Designing a minibinder against a Streptomyces cupin domain protein

A phenylalanine stands out from a strand of the target, offering a flat, nonpolar face amid glutamates and histidines. The target is a cupin domain-containing protein from an unclassified Streptomyces, and the sequence shown may be just one domain of it. The partner is a 67-residue minibinder.

Target: MPGTFLRPPGRPGTVSHESDPQVIRVSEAAGQVACVLIPGGRSGLMEAYEHHFEPRQGERGWFEHPGEDFLYVLEGEIYVLEGEIVLEVEGEEPLTLRAGQSAHHRGNVPHRCRLPGPTAPAARTLLVTVNC

Starting binder: RIEVDLTLDEATKIAEALGYDPDADLERVGDEWRFTLPDGSKFRASSSDDDKAEVFVRAVRAALARQ

Predicted starting complex, target first:
């Protein structure tokens, strides 16, 4: 799994904690960064990421995986007001989500997130995925 | 916070460790590049990304971040 190349979490009991999440630059051109909250390749079923989207002009690719996703739009940072995320699932109408809203979809259809436009405010999302 | 900043060489090493072959697993389909991972995940990008190596690096990053 992709997470096996990241630093493994500390030794946990029944509870684990990630105080220093690893950061992946998903797309420099599209301004997308992921903070790894629950890495893949562990004993659990769940993966979780906090994604940050900056206004950039680069194209985002499409991703799909076996399983399903839960996507939740977080409140913006203090100095970056409200952000919105457009969830695109191939074959579906684009879905615009504001902070506090969420979506669930199957992962096996190509999907991606983008800002509503090249000058739209930055946004943050929580992505929880089960890869099965 | 630890940042994972992948170069082509690093992405290649990750791919080799996972058993990927960029020449066999990265394919041009119409106006898109498509990359299929062993866990069944797929990444695709438009033909405007004609640099095969850049598409490969992007695919590895997407797989590590699930997006």
């Amino acid at each position: 799994m992709p997470g096996t190349f990241l630093r493994p979490p500390g030794r946990p009991g029944t509870v684990s904690h990630e105080s220093d999440p690893q950061v992946i630059r998903v797309s420099e051109a599209a301004g997308q960064v992921a903070c790894v909250l629950i890495p893949g390749g562990r004993s659990g079923l769940m993966e979780a990421y906090e994604h940050h989207f900056e206004p950039r002009q680069g194209e985002r690719g499409w991703f799909e995986h076996p399983g399903e996703d839960f996507l939740y739009v977080l409140e913006g940072e203090i100095y970056v007001l409200e952000g919105e995320i457009v969830l695109e699932v191939e074959g579906e109408e684009p879905l615009t989500l504001r902070a506090g809203q969420s979506a669930h979809h199957r992962g096996n259809v190509p999907h991606r997130c983008r800002l509503p436009g090249p000058t739209a405010p930055a946004a943050r999302t929580l992505l929880v995925t089960v890869n099965c | 916070r630890i940042e994972v900043d992948l170069t082509l060489d690093e992405a290649t090493k990750i791919a080799e460790a996972l058993g990927y072959d960029p020449d066999a697993d990265l394919e041009r389909v119409g106006d898109e590049w498509r990359f299929t991972l062993p866990d069944g995940s797929k990444f695709r990008a438009s033909s405007s990304d004609d640099d095969k190596a850049e598409v490969f690096v992007r695919a590895v990053r997407a797989a590590l971040a699930r997006q």

That phenylalanine is target Phe63. At the start, the binder's third strand pairs with the target strand that carries it, while the binder's N-terminal segment runs alongside target Val23. Every structure here is computed, and each effect comes from a prediction model's assessment of the interface, with nothing measured. All substitutions are in the binder, and each candidate is built on and compared with the reference, the best design up to that point.

1. Q: What does Glu3Ile+Ala45Leu do? A: The candidate is predicted to bind more tightly and becomes the reference. Near the binder's N-terminus, Glu3 lies against target Val23 and forms a salt bridge with target Arg25; Ile3 gives up the charge pairing and rests on Arg25. In the third strand, Leu45 reaches target Glu59, whereas alanine has no lasting contact. Charged side chains have nonpolar stems, so either new residue may help by covering one.

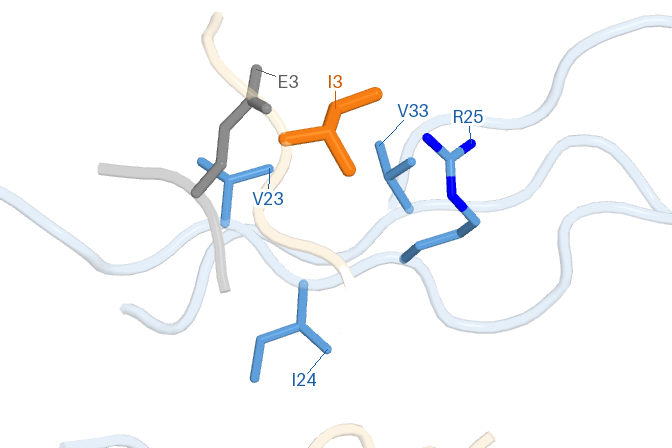
Glu3Ile near target Val23 and Arg25, with the old side chain gray, the new one orange and target residues blue. Here and below, any dashes link polar atoms that lie close in one sampled model; the text goes by what most predictions agree on, which may be fewer bonds.

2. Q: How does Leu37Ile+Ser46Ala+Arg61Tyr fare? A: Predicted binding is greatly reduced, and no reliable binding arrangement emerges. In the reference, binder Leu37 in the second strand touches target Phe63, Ser46 grazes target Glu59, and Arg61 in the second helix leans on target Val26. Different branching at 37 or a bulky ring at 61 might spoil the fit, but there are no new contacts to check.

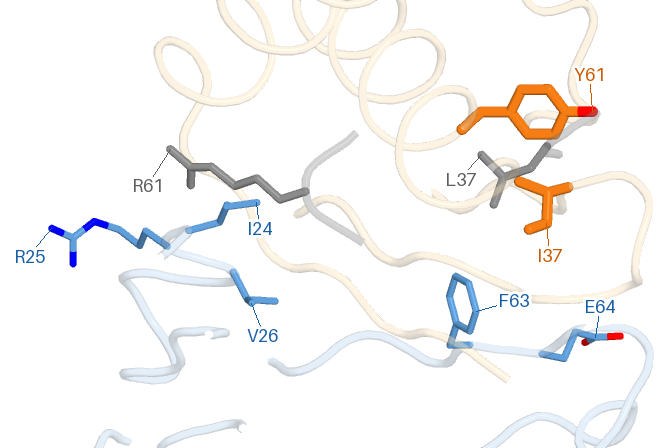
Arg61Tyr and Leu37Ile overlaid on the reference pose, near target Val26 and Phe63.

3. Q: What follows from Ile2His+Ala63Ile? A: Predicted binding is essentially unchanged, so the reference stays. His2 makes a backbone hydrogen bond with target Val23, which Ile2 only brushes. In the second helix, Ile63 reaches target Phe63, where alanine has no steady partner. However, binder Leu37 and Ser41 leave that ring and Asp39 loses its hydrogen bond to target Asn131, so gains and losses may cancel.

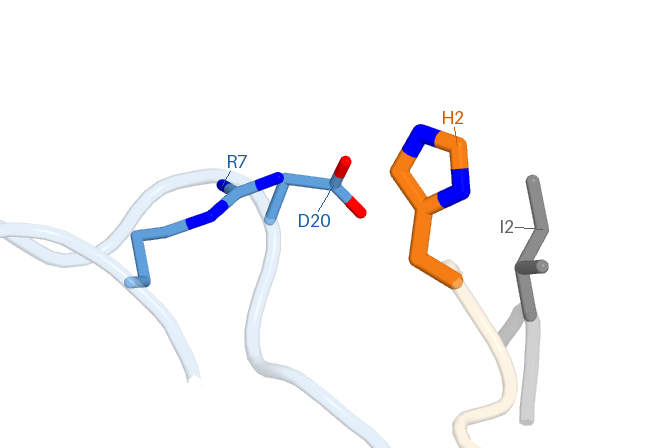
Ile2His with target Arg7 and Asp20.

4. Q: What about Ile14Phe+Leu64Ser? A: This candidate is predicted to bind more weakly and is set aside. Ile14 in the first helix sits against target Pro2, while Phe14 only skims target Met1 and Pro2. In the second helix, Ser64 still touches target Ile24, but offers it much less nonpolar surface than leucine does. Poorer hydrophobic packing at either position could account for the loss.

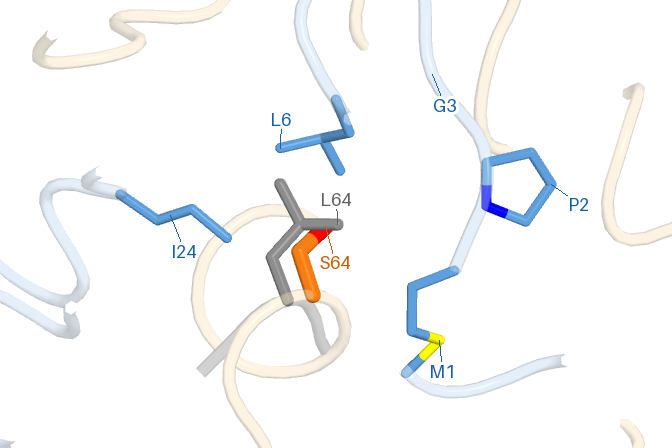
Leu64Ser near target Pro2, Leu6 and Ile24.

5. Q: What is the effect of Ile2His+Leu6Ile+Ser46Lys? A: Predicted binding is greatly improved, and all three substitutions pass into the new reference. Ile6 settles on target Ile24, where Leu6 has no regular contact. Lys46 lies along target Glu59, which serine hardly reaches, and its positive charge should suit that acidic loop. Binder Val4 also gains a backbone hydrogen bond with target Arg25. His2, like Ile2, just grazes target Val23, so the other substitutions look likelier contributors, though neither is tested alone.

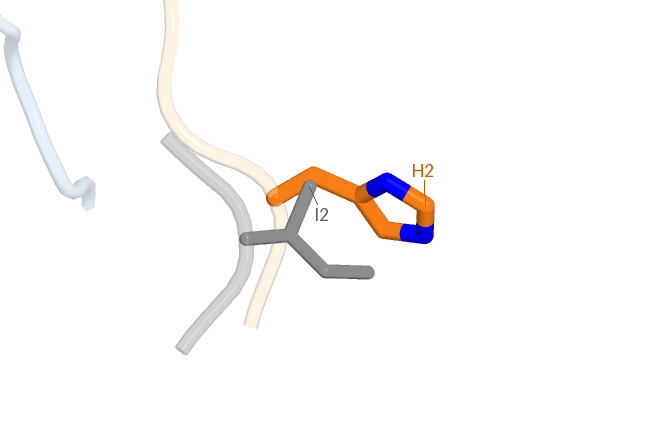
Ile2His, with no target residue near enough to be drawn.

6. Q: Where does Phe43Gly+Leu64Thr+Arg66Asp lead? A: Predicted binding falls steeply, with no dependable pose. In the reference, Phe43 in the third strand covers target Gly61 and Phe63, and Leu64 meets target Ile24. Arg66 in the C-terminal tail pairs with target Glu47 while lying on target Tyr49 and Phe63. Glycine removes a ring, threonine shrinks a hydrophobic contact, and aspartate would face a like charge. Any of these could be costly.

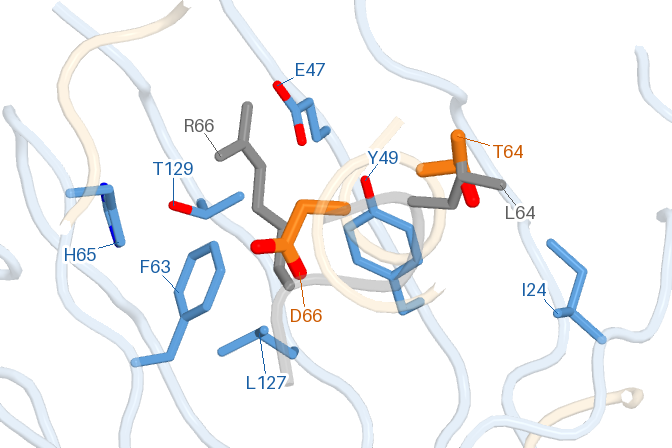
Arg66Asp and Leu64Thr overlaid on the reference pose, near target Ile24, Glu47, Tyr49 and Phe63.

7. Q: What comes of Ile3Pro+Phe43Trp+Arg44Tyr? A: The candidate is predicted to bind much more weakly. Pro3 and Trp43 keep their predecessors' partners. Tyr44 preserves the backbone pairing with target Trp62 and adds a hydrogen bond to target Glu64, but lacks Arg44's salt bridge with target Glu90. Binder Ile6 leaves target Ile24, Lys46 leaves target Glu59, and Asp39 approaches the like charge of target Glu47. These shifts and the lost charge pair may outweigh the new bond.

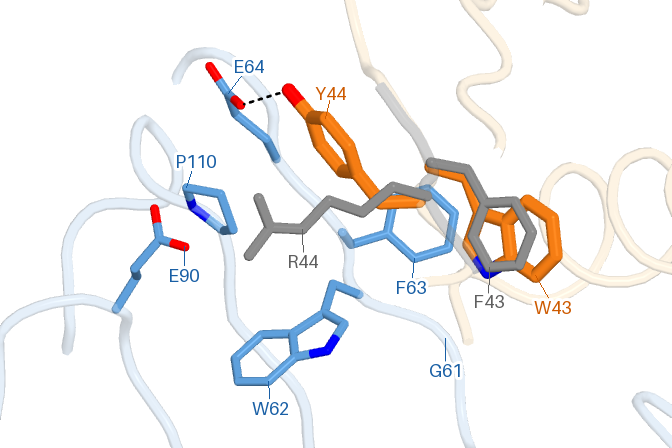
Arg44Tyr and Phe43Trp near target Trp62, Phe63, Glu64 and Glu90.

8. Q: How does Ile3Glu+Asp21Glu+Lys46Ala compare? A: Predicted binding drops sharply, and the model cannot place the binder with confidence. In the reference, Ile3 rests on target Val23 and Arg25, Lys46 rests on target Glu59, and the loop residue Asp21 has no stable target contact. The candidate undoes a substitution from each of candidates 1 and 5, so lost packing at 3 or 46 is a plausible cause.

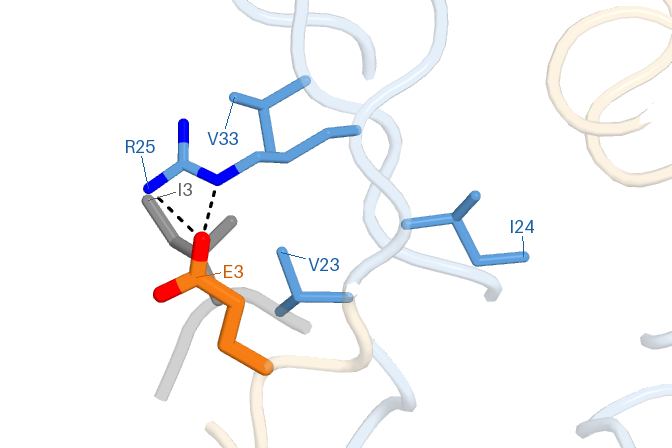
Ile3Glu near target Val23 and Arg25.

9. Q: And Ile3Glu+Arg66Leu? A: Much weaker binding is predicted, again without a trustworthy pose. Leucine cannot replace Arg66's salt bridge to target Glu47, even if it could cover target Tyr49 and Phe63. Glu3 is shared with candidate 8, but the starting binder docks with it, so glutamate there does not by itself rule out a pose.

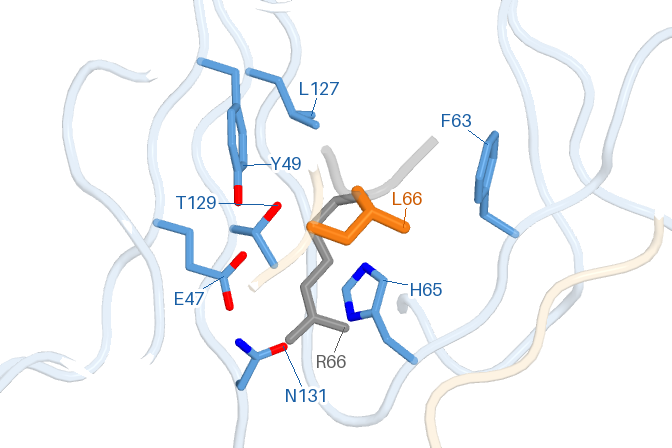
Arg66Leu near target Glu47, Tyr49 and Phe63.

10. Q: What happens with Phe43Pro+Arg58Gly? A: Predicted binding is strongly reduced. Pro43 still touches target Phe63 but loses target Gly61. In the second helix, Arg58 hydrogen-bonds to target Ser27 and the backbone of target Glu59, whereas Gly58 holds on to nothing. Proline fits strands poorly and glycine loosens helices, which may add to the damage. New salt bridges from binder Arg44 to target Glu64 and Lys46 to target Glu59 do not make up for it.

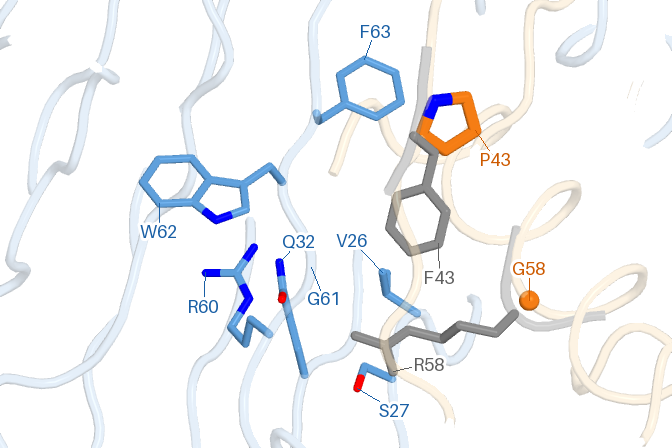
Arg58Gly and Phe43Pro near target Ser27, Gly61 and Phe63.

11. Q: What does Leu18Asn+Val55Phe bring? A: Tighter binding is predicted, and this becomes the reference. In the first helix, Asn18 hydrogen-bonds to the backbone of target Met1, something Leu18's nonpolar side chain cannot do. Binder Ile14 also gains contact with target Phe5. Position 55 in the second helix has no steady target contact as either residue, so any contribution from it is probably indirect.

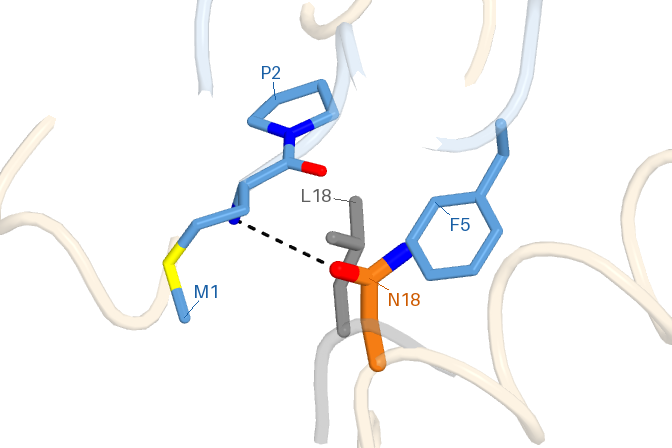
Leu18Asn near target Met1, Pro2 and Phe5.

12. Q: How does Lys42Asn+Leu64Tyr turn out? A: Predicted binding is far weaker, and no convincing complex forms in the model. In the reference, Lys42 pairs its backbone with target Glu64 and lies against that residue, while Leu64 nestles among target Pro2, Leu6 and Ile24. Asparagine removes a positive charge beside an acid, and tyrosine may be too large for the hydrophobic niche.

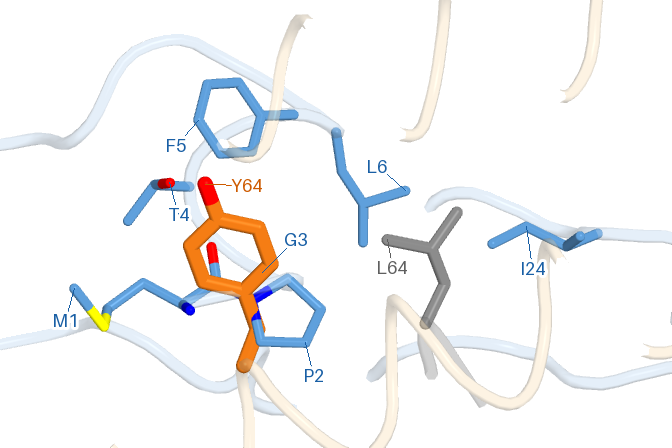
Leu64Tyr overlaid on the reference pose, near target Pro2, Leu6 and Ile24.

13. Q: What does Val4Leu+Leu64His change? A: The candidate is predicted to bind far more weakly, and its placement is uncertain. Val4 makes backbone hydrogen bonds with target Val23 and Arg25, and leucine favors such an extended backbone less than valine does. Histidine brings a polar ring to Leu64's nonpolar surroundings. Smaller, larger and more polar residues at 64 all accompany predicted losses, suggesting that leucine fits well, although none is tried alone.

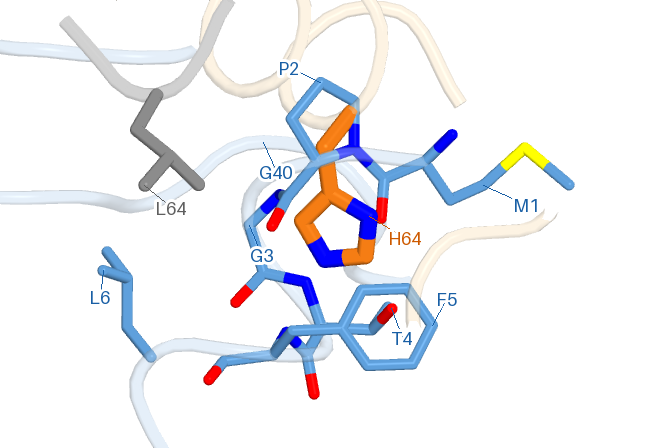
Leu64His overlaid on the reference pose, near target Pro2, Phe5 and Leu6.

14. Q: What results from Arg44Asn+Arg66Met+Gln67Leu? A: Predicted binding suffers heavily, leaving no credible pose to inspect. In the reference, Arg44 and Arg66 pair with target Glu90 and Glu47 respectively, and the terminal Gln67 hydrogen-bonds to target Gln32 and His51. The replacements cannot form those salt bridges, and leucine has no side-chain hydrogen-bonding group, so lost polar pairing is a reasonable explanation.

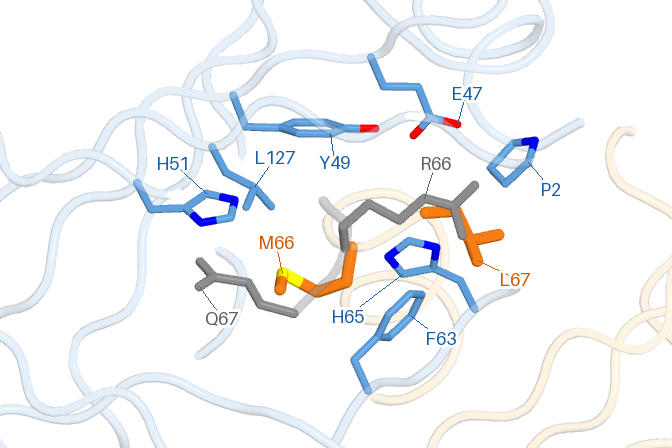
Gln67Leu and Arg66Met overlaid on the reference pose, near target Glu47, Tyr49 and His51.

15. Q: How does Arg1Met+Arg61Asn+Arg66Gln perform? A: Predicted binding is reduced, and the binder adopts a different pose. Arg1 pairs with target Glu50 and touches target Val23 and Cys35, but binder Met1 merely brushes target Asp20. Position 61 moves from target Val26 to a hydrogen bond with target Glu47, Arg66's former partner, while Gln66 has no lasting contact. The arginines may help fix the binder's orientation on this acid-rich surface.

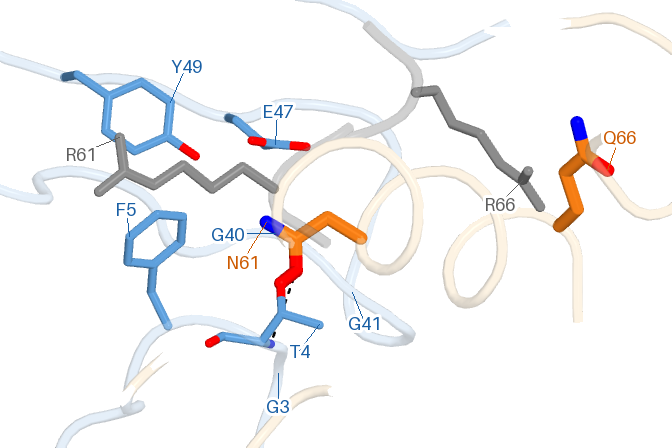
Arg61Asn and Arg66Gln, with the old binder overlaid on the new pose, near target Glu47 and Tyr49.

16. Q: What is the outcome of Arg1Glu+Asp39Glu? A: A large reduction in binding is predicted, and the pose shifts. Glu1 keeps none of Arg1's contacts, perhaps because target Glu50 repels it. Asp39, in a binder loop, hydrogen-bonds to target Asn131, while the longer Glu39 only grazes target Pro66. Binder Ile14 and Leu37 also slip off target Phe5 and Phe63 respectively.

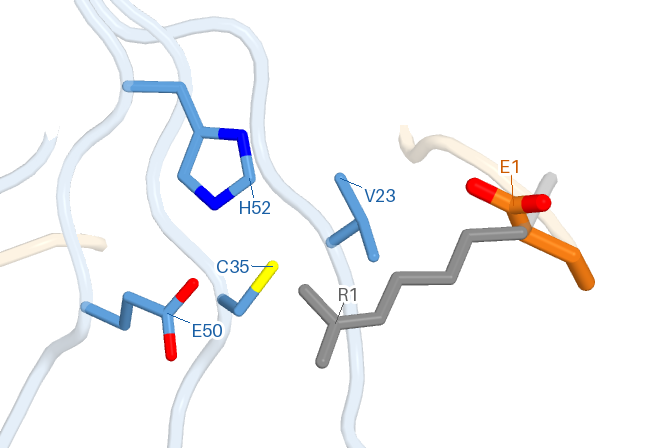
Arg1Glu near target Val23, Cys35 and Glu50.

17. Q: What does Ala63Val+Gln67His do? A: Predicted binding is markedly reduced, and the reference stays. Val63 touches target Pro2 just as alanine does. His67 lies against target His51, Phe53 and Cys113, but lacks glutamine's hydrogen bonds to target Gln32 and His51. Binder Leu37 and Ser41 leave target Phe63, and Ile6 leaves target Ile24. The added ring contacts seem a poor exchange, though valine may share responsibility.

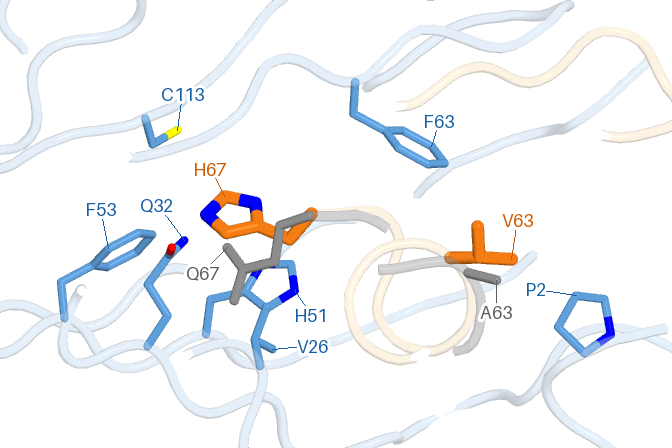
Gln67His and Ala63Val near target Pro2, Gln32, His51 and Phe53.

The best design overall is candidate 11, which is predicted to bind much more tightly than the start and has a confidently modelled interface. It carries Ile2His+Glu3Ile+Leu6Ile+Leu18Asn+Ala45Leu+Ser46Lys+Val55Phe.

Final binder: RHIVDITLDEATKIAEANGYDPDADLERVGDEWRFTLPDGSKFRLKSSDDDKAEFFVRAVRAALARQ

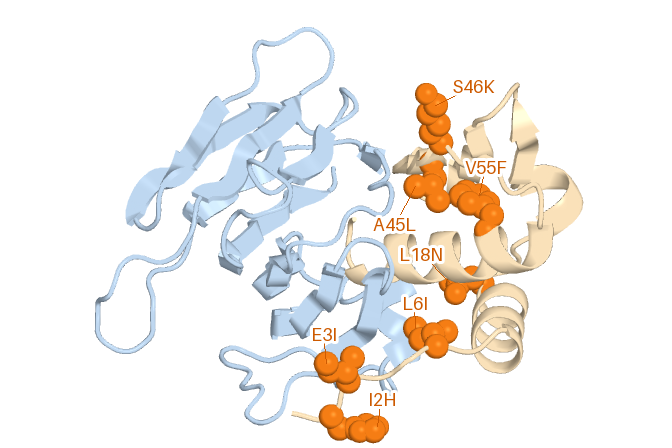
The whole final complex, with the target pale blue, the binder pale orange and side chains that differ from the start as orange spheres.

What does this target want from a binder? Since the substitutions come in groups, preferences at single positions are inferences. The predictions favor backbone pairing from binder Val4 to target Val23 and Arg25, and from binder Lys42 and Arg44 to target Glu64 and Trp62. They favor hydrophobic cover: binder Phe43 and Leu37 on target Phe63, Ile6 and Leu64 on target Ile24, Ile3 beside target Val23 and Arg25, and Leu45 along target Glu59.

Around this packing, they favor positive side chains facing the target's acids, with binder Arg1, Arg44, Lys46 and Arg66 meeting target Glu50, Glu90, Glu59 and Glu47 respectively. Polar side chains suit the edges, where binder Asn18 reaches the target Met1 backbone, Asp39 meets target Asn131, and Gln67 meets target Gln32 and His51. The predictions argue against neutralizing or reversing those positive charges, putting glycine or proline at binder position 43, placing polar or aromatic residues at 64, and trading Gln67's hydrogen bonds for packing alone.